# A nanobody against a Flavobacteriaceae peptidylprolyl isomerase

The target was a peptidylprolyl isomerase from Flavobacteriaceae, possibly a single domain of it.

Target sequence: MVKNYIIVLFVLAFSSSSLSQNLEESQAKDITDQMALALSLTEIEKEKVYQIHLKRFQDVNQIRKQYLDKPKMLNAELKKVFNRLYGKLKEALGEEKMRQWAIYKQNN

Starting nanobody, numbered sequentially along the chain: AVQLQASGGGFVQPGGSLRLSCAASGFTSSNGGIGWFRQAPGKEREFVSYIEANNGITYYEDSVKGRFTISRDNSKNTVYLQMNSLRAEDTATYYCAAYSFLNDGAIVKVYWGQGTQVTVSS

Predicted structure:
Amino acid sequence: MVKNYIIVLFVLAFSSSSLSQNLEESQAKDITDQMALALSLTEIEKEKVYQIHLKRFQDVNQIRKQYLDKPKMLNAELKKVFNRLYGKLKEALGEEKMRQWAIYKQNN
Amino acid sequence: AVQLQASGGGFVQPGGSLRLSCAASGFTSSNGGIGWFRQAPGKEREFVSYIEANNGITYYEDSVKGRFTISRDNSKNTVYLQMNSLRAEDTATYYCAAYSFLNDGAIVKVYWGQGTQVTVSS
Repeated sequence: MVKNYIIVLFVLAFSSSSLSQNLEESQAKDITDQMALALSLTEIEKEKVYQIHLKRFQDVNQIRKQYLDKPKMLNAELKKVFNRLYGKLKEALGEEKMRQWAIYKQNN
Repeated sequence: AVQLQASGGGFVQPGGSLRLSCAASGFTSSNGGIGWFRQAPGKEREFVSYIEANNGITYYEDSVKGRFTISRDNSKNTVYLQMNSLRAEDTATYYCAAYSFLNDGAIVKVYWGQGTQVTVSS
């Protein structure tokens, strides 16, 4: 009986510590849904774009934690993440959809 | 223009407490946050704490964890640093800083406030 309660407490503690992961997933879903609508993405493209954005938000959070004390380095590391983001999105979607996305962002 | 006003510093004995305030004006809190740095004479400025505007996630330098608590009041655009169990090595000028993440988070711009003195001495 006591052992079962201890197991439940550990599971609840781990569940509460995953709130930041849920936020990254929500952010990735939101931008992916926006891109899917704007660019008429296929389901295959949508899944690729989601994974790319999920990784981007995870990397951004790690870099912010690591470089908050050094804003110039923070800027440099964020630039690297967003260059990789652009490259991976271009690989998944092609140049034409990337141009359409850039135009969409300017108008919205 | 972004303006930050830090206040709440003072003299306190070891083990005492102080609460610092950082009032922000002209700063939109979306996709950014406010943090605290400190600098003792002859030392480099060091990070103390930071709170994200949108989600309230907090960050602490290791030497202040468990003693300092950062919080915010969005209705007043104010961030607080509750400093408990103060030690002589916490003596420094404390600065608040506002981080704004632009271009979908690809660029950070940091705005600095004027400092407030914290002195911990017997």

Every structure and binding outcome here was computed, and none was measured.

## The CDR loops and the target's helices

The first variant made the swap A106F in CDR3. The starting nanobody could not be placed reliably on the target, so Ala106 had no assignable contacts. The modelled interaction got far stronger, and this became the working design. Phe106 lay against the target's Arg56, Val81, Phe82 and Leu85. The ring probably anchored the loop by covering a largely nonpolar patch that a methyl group could not fill.

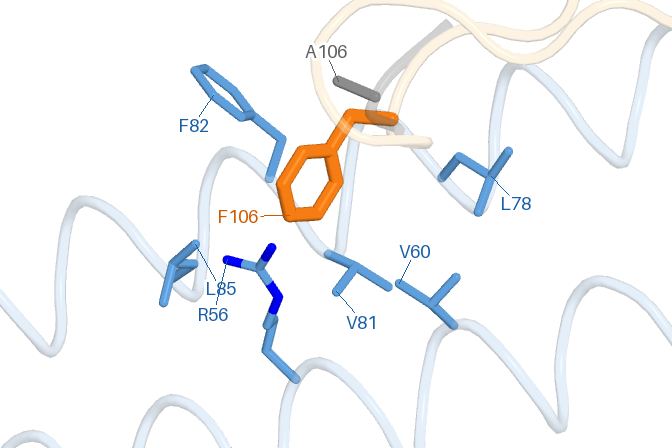
A106F near target Arg56, Val81, Phe82 and Leu85, with the old side chain gray, the new one orange and target residues blue. Throughout, dashed lines are the polar contacts of just the one model drawn; the text goes by what most predictions agree on, which may be fewer bonds.

Next, N31Q in CDR1 was paired with V108T in CDR3. Asn31 had hydrogen-bonded to target Arg64, while Val108 had rested on target Leu74 and Asn75, with a backbone hydrogen bond to the latter. The pair scored far below the working design. Gln31 only grazed target Gln27, and Thr108 kept the Leu74 contact and the backbone bond. Binder Gly105 gained a backbone hydrogen bond to Arg64, but binder Phe101 lost target Leu74 and Leu78, and binder Val110 lost target Pro71. Looser nonpolar packing may explain the drop, though neither swap could be singled out.

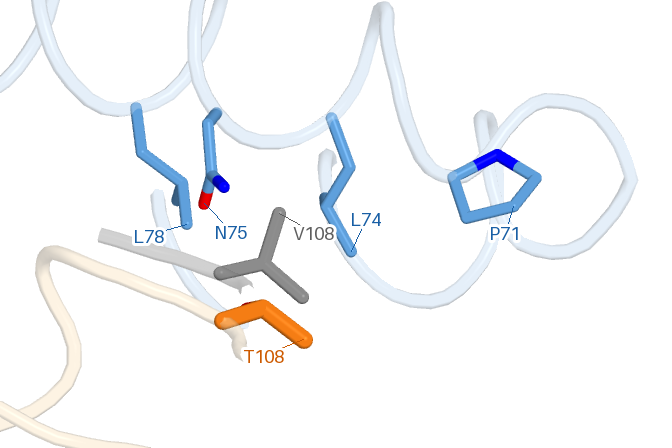
V108T beside target Pro71, Leu74, Asn75 and Leu78.

F101D replaced a CDR3 ring that had spanned target Arg64, Leu74 and Leu78. It came out behind in the prediction and was dropped. Asp101 formed a salt bridge with Arg64 but left both leucines, suggesting that the charge pair did not repay the lost hydrophobic contact.

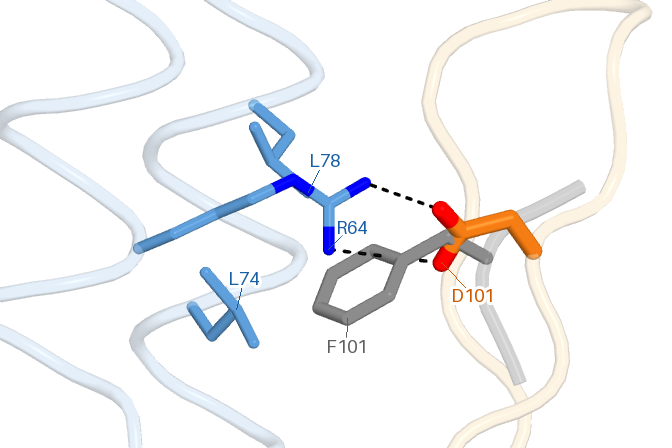
F101D with target Arg64, Leu74 and Leu78.

I107S changed a CDR3 residue that had only brushed target Asn75. The variant scored about level with the working design, which kept Ile107. Ser107 made glancing contact with target Asn75 and Leu78. Neither side chain engaged the target much, which probably explained the tolerance.

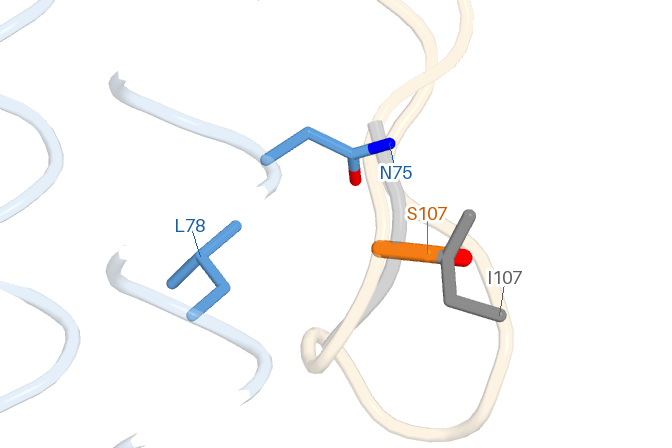
I107S near target Asn75 and Leu78.

F106K put lysine where the ring had met target Arg56, Val81, Phe82 and Leu85. The swap was predicted to destabilize the complex severely, and no dependable binding arrangement emerged. A positive charge would plausibly be unwelcome among nonpolar side chains and next to an arginine.

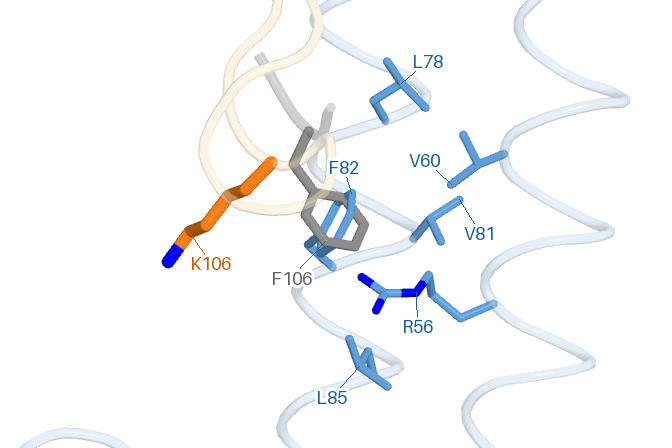
F106K with target Arg56, Val81, Phe82 and Leu85.

G105M and I107L came together in CDR3, where Gly105 had skimmed target Val60 and Leu78, and Ile107 had skimmed target Asn75. The modelled interaction got weaker, and neither swap was kept. Met105 settled against Val60, while Leu107 stayed marginal to Asn75 and Leu78. These contacts did not explain the decline, although losing glycine's backbone freedom was one possibility.

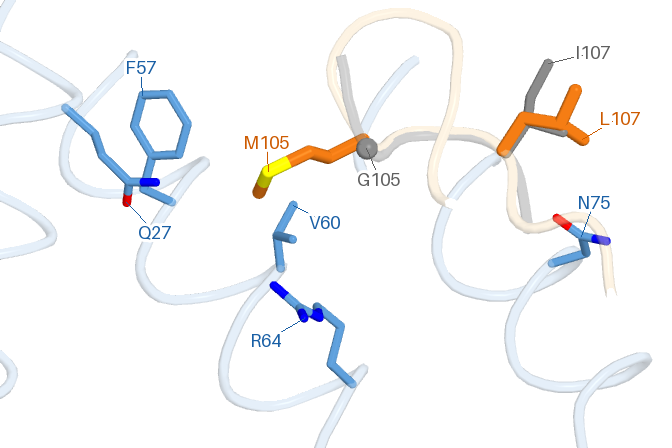
G105M and I107L with target Phe57, Val60, Arg64 and Asn75.

N31Q was then combined with F106Q, altering both the hydrogen-bond partner of target Arg64 and the ring on target Arg56, Val81, Phe82 and Leu85. This variant finished far behind in the prediction. Gln31 scarcely reached Arg64 and Gln106 retained only Phe82, though binder Val108 picked up target Leu78. A polar amide was probably poor cover for the nonpolar patch, but the lost hydrogen bond at position 31 could also have contributed.

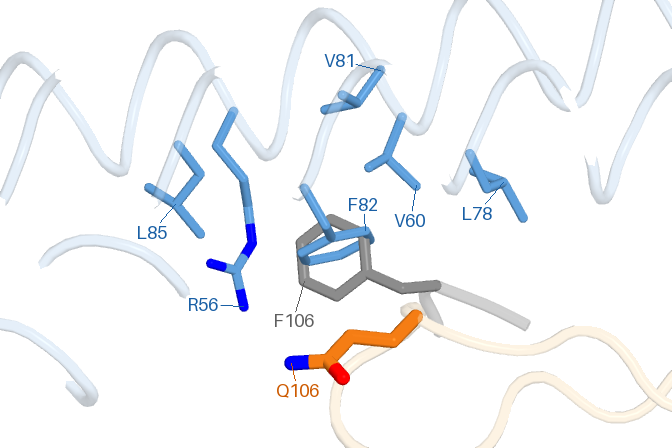
F106Q alongside target Arg56, Val81, Phe82 and Leu85.

V108H exchanged the valine that had sat against target Leu74 and Asn75 and bonded to Asn75 through its backbone. It scored far below the working design, which still carried only A106F. The variant could not be positioned with confidence. The larger, more polar imidazole may have fitted badly where the loop ran close to the helix.

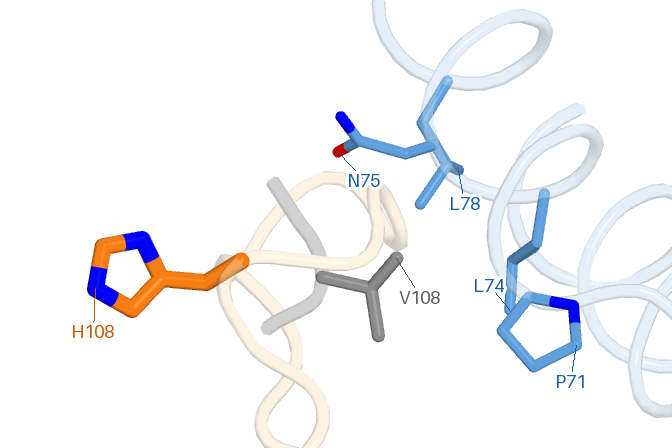
V108H laid onto the earlier design's pose, with target Pro71, Leu74, Asn75 and Leu78.

## CDR3 along the target from Leu68 to Leu85

L102I and E107's precursor position were changed together as L102I and I107E. Leu102 had lacked any steady contact, and Ile107 had lightly touched target Asn75. The pair came out ahead in the prediction, and both swaps joined A106F in the working design. Ile102 still had no lasting partner, and Glu107 only brushed target Asn75 and Leu78. The contacts did not account for the gain, and neither swap could be credited alone.

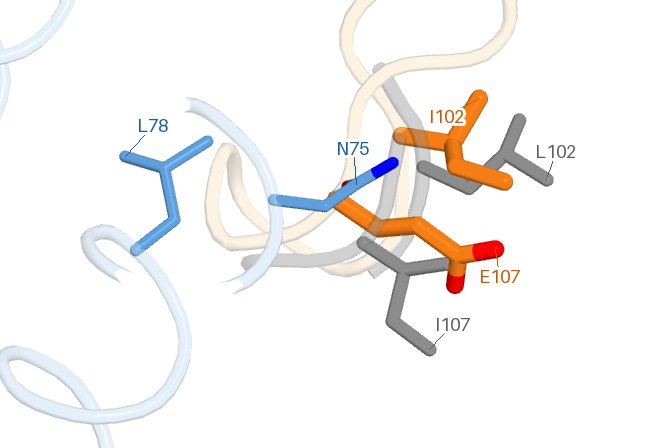
I107E and L102I with target Asn75 and Leu78.

Y99I and F106Y altered two CDR3 aromatics. Tyr99 had lain against target Leu68 and Leu74 and hydrogen-bonded to the Leu68 backbone, while Phe106 had covered target Arg56, Val81, Phe82 and Leu85. The modelled interaction became far weaker than that of the new working design, with no reliable placement. Isoleucine lacked tyrosine's reach and hydroxyl, and an added hydroxyl at 106 might have been costly to bury. This variant could not separate the two effects.

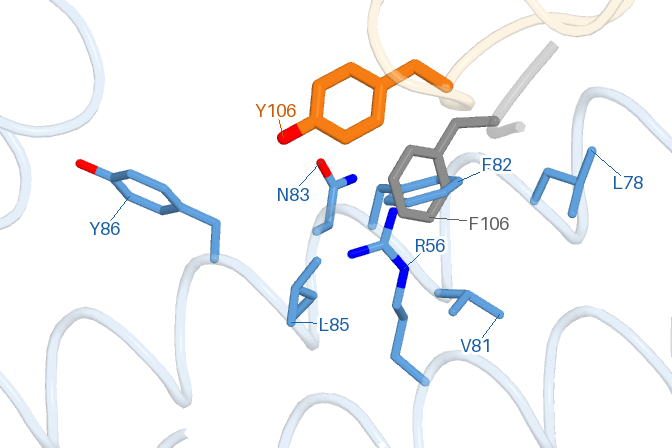
F106Y among target Arg56, Val81, Phe82, Leu85 and Tyr86.

F101E placed glutamate where phenylalanine had contacted target Arg64, Leu74 and Leu78. It was predicted to destabilize the complex. Glu101 lay along Arg64 and formed a salt bridge with it, but the leucine contacts disappeared. As with aspartate, satisfying the arginine alone seemed insufficient, even with the longer side chain.

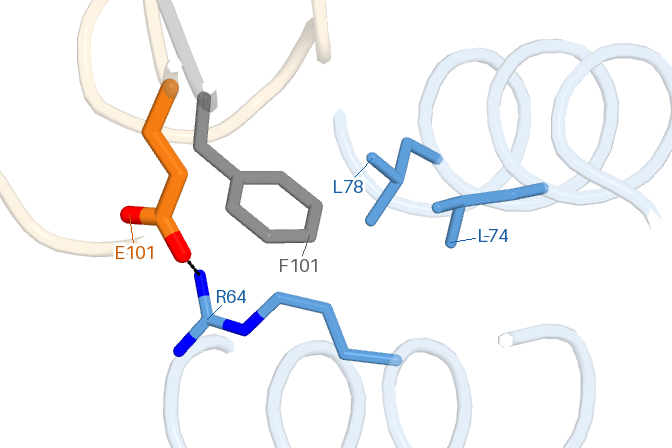
F101E beside target Arg64, Leu74 and Leu78.

Another variant joined F106L with E107S. Phe106 had engaged target Arg56, Val81, Phe82 and Leu85, and Glu107 had grazed target Asn75 and Leu78. The modelled interaction was essentially unchanged, so the working design stayed as it was. Leu106 kept all those partners except Leu85, Ser107 hydrogen-bonded to Asn75, and binder Val108 gained contact with Leu78. Leucine appeared to be a workable hydrophobic substitute, although the new contacts nearby may have masked a cost.

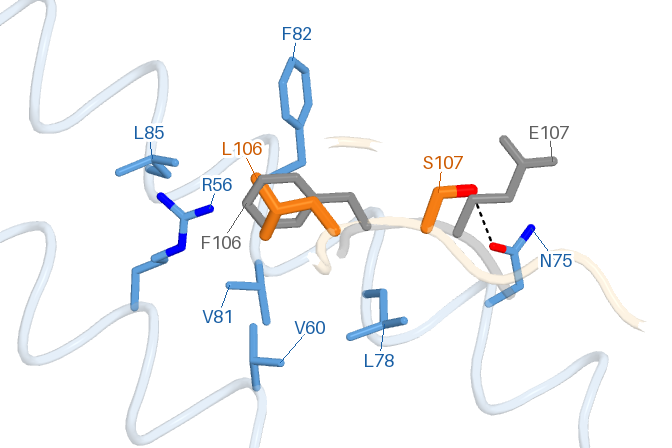
F106L and E107S with target Arg56, Asn75, Val81, Phe82 and Leu85.

Y99V shortened the residue that had touched target Leu68 and Leu74 and bonded to the Leu68 backbone. The variant fell far behind in the prediction and had no trustworthy bound pose. Valine was probably too short to bridge the two leucines, and its side chain could offer no hydrogen bond.

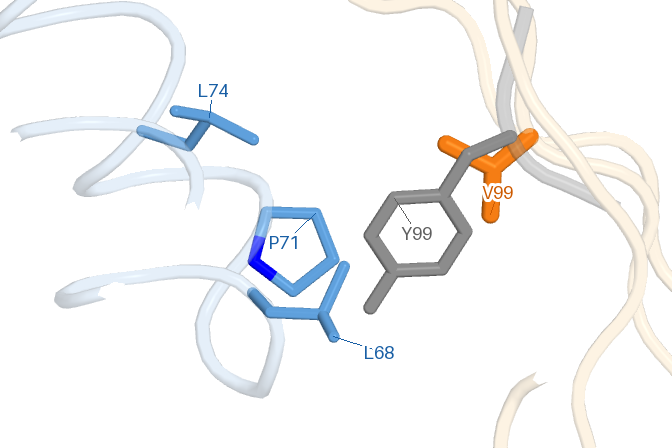
Y99V near target Leu68, Pro71 and Leu74.

## Around target Arg64, Leu68 and Leu74

N31Y was tested with V108N. In this working design, Asn31 only brushed target Arg64, while Val108 contacted target Leu74 and made its backbone hydrogen bond to target Asn75. Together the swaps were predicted to destabilize the complex greatly. Tyr31 found no steady partner, and Asn108 preserved both of valine's interactions, so the contacts explained little. A polar amide against leucine may have been unfavorable, consistent with the threonine and histidine variants, but Tyr31 could have shared the responsibility.

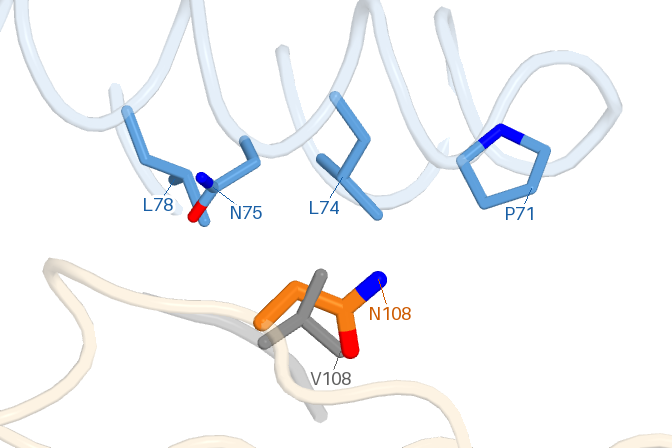
V108N with target Pro71, Leu74, Asn75 and Leu78.

F101Q substituted a neutral amide for the ring lying across target Arg64, Leu74 and Leu78. It scored below the working design. Gln101 rested on Arg64 and hydrogen-bonded to it, binder Gly105 added a backbone bond to the same arginine, and binder Phe106 reached target Val60. Yet position 101 again lost both leucines. Acidic and neutral replacements had now fared alike, pointing to missing nonpolar contact as the likely common cause.

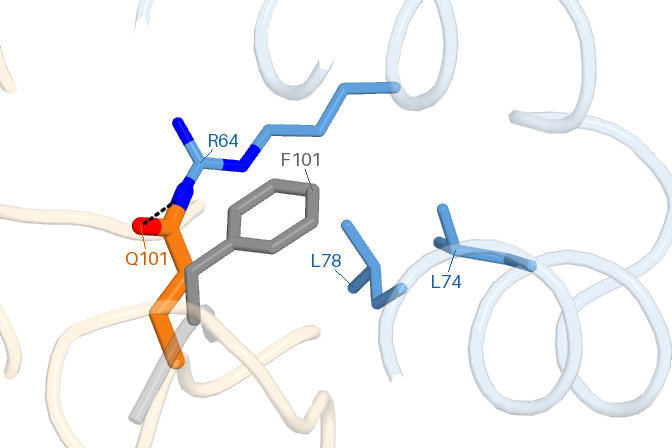
F101Q alongside target Arg64, Leu74 and Leu78.

Y50W in CDR2 accompanied G105W in CDR3. Tyr50 had leaned on target Leu68, and Gly105 had lain just within reach of target Val60, Arg64 and Leu78. The modelled interaction got much weaker. Trp50 kept Leu68, Trp105 pressed against Val60 and Arg64, and binder Glu52 gained a salt bridge with Arg64. Nothing in these contacts explained the loss. Bulk at 105 may have strained the loop, as it might have with methionine, but neither swap at that position was tested alone.

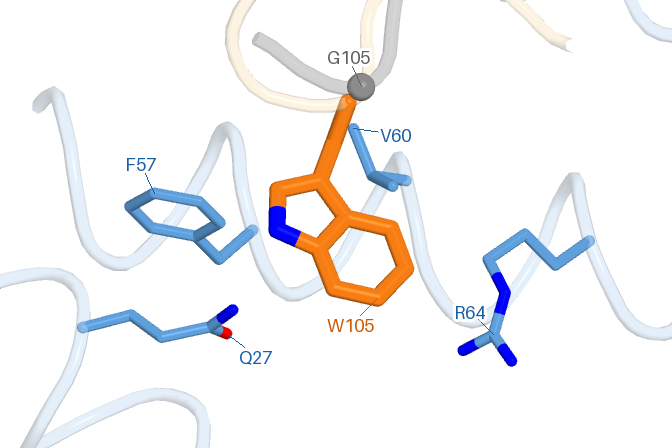
G105W with target Gln27, Phe57, Val60 and Arg64.

F101Q was next paired with F106I. Phe101 had met target Arg64, Leu74 and Leu78, and Phe106 had met target Arg56, Val81, Phe82 and Leu85. The combination scored far below the working design and could not be placed reliably. Since F101Q alone had been less damaging, Ile106 apparently added to the loss in this background. Its branch close to the backbone may have suited the patch less well than the shape of phenylalanine or leucine.

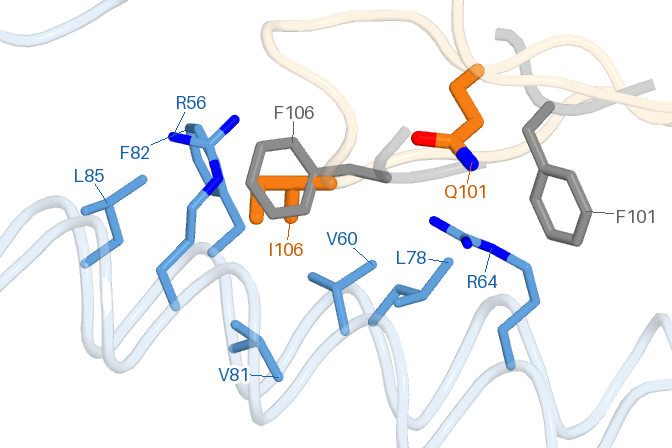
F106I and F101Q with target Arg56, Arg64, Leu74, Leu78, Val81 and Phe82.

Y99I on its own replaced the tyrosine that had bridged target Leu68 and Leu74 and bonded to the Leu68 backbone. It came out far behind in the prediction, with no convincing pose. As with valine, a branched hydrophobic side chain seemed unable to replace tyrosine's reach and hydrogen bonding. This swap was enough to account for the earlier Y99I and F106Y result, leaving the effect of Tyr106 unknown.

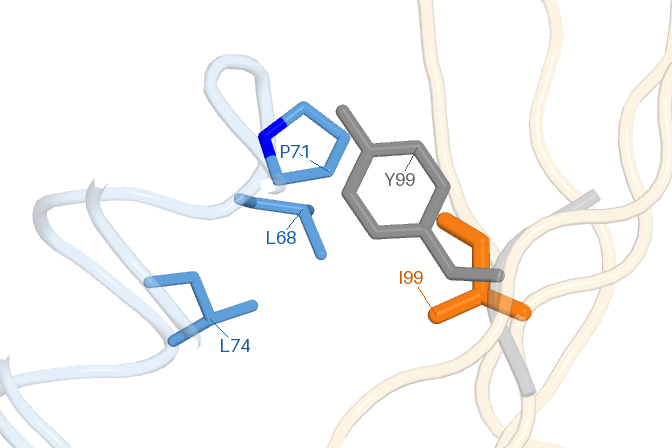
Y99I beside target Leu68, Pro71 and Leu74.

## The whole interface

The best design overall carried A106F, L102I and I107E. It scored far above the starting nanobody, and its predicted interface was moderately confident.

Final sequence: AVQLQASGGGFVQPGGSLRLSCAASGFTSSNGGIGWFRQAPGKEREFVSYIEANNGITYYEDSVKGRFTISRDNSKNTVYLQMNSLRAEDTATYYCAAYSFINDGFEVKVYWGQGTQVTVSS

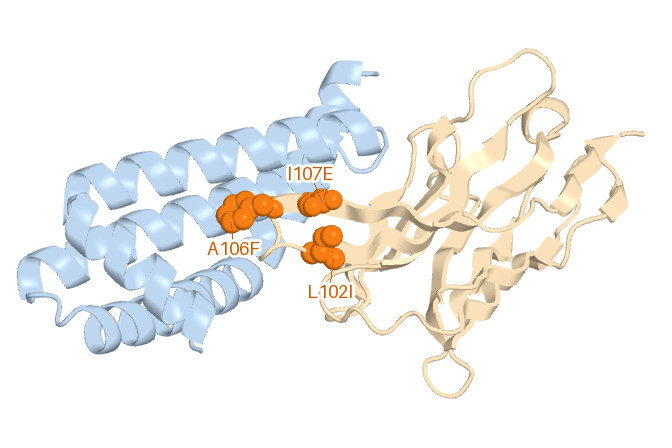
The final complex, with the target pale blue, the binder pale orange and side chains that differ from the start as orange spheres.

In the model, CDR3 covered the target's helices, with binder Asp104 making a backbone hydrogen bond to target Arg56 and binder Val110 resting on target Pro71. Around the target's loop, framework Phe37 met target Asp69, and framework Phe47 met target Leu68 and Asp69. From CDR2, Tyr50 and Tyr59 also touched Leu68, and Tyr59 reached target Lys65. None of these binder positions was varied alone.

The predictions favored a binder that covered this target's nonpolar surface through four CDR3 positions. Position 106 called for a large hydrophobic side chain against target Arg56, Val81, Phe82 and Leu85: phenylalanine, or possibly leucine when paired with Ser107. Position 101 did best with phenylalanine, which reached target Leu74 and Leu78 as well as Arg64. Position 99 favored tyrosine, with its ring on target Leu68 and Leu74 and its hydrogen bond to the Leu68 backbone. Position 108 favored compact, nonpolar valine beside the backbone bond to target Asn75. Position 107 tolerated polar residues, and Glu107 with Ile102 was preferred for reasons the contacts left unclear.

The predictions argued against lysine at 106, shorter aliphatic residues at 99 and histidine at 108. Less certainly, because the evidence came from paired swaps, they disfavored glutamine or isoleucine at 106, other polar residues at 108, and bulk in place of Gly105. They also consistently disfavored giving up hydrophobic packing at 101 for a salt bridge or hydrogen bond to target Arg64.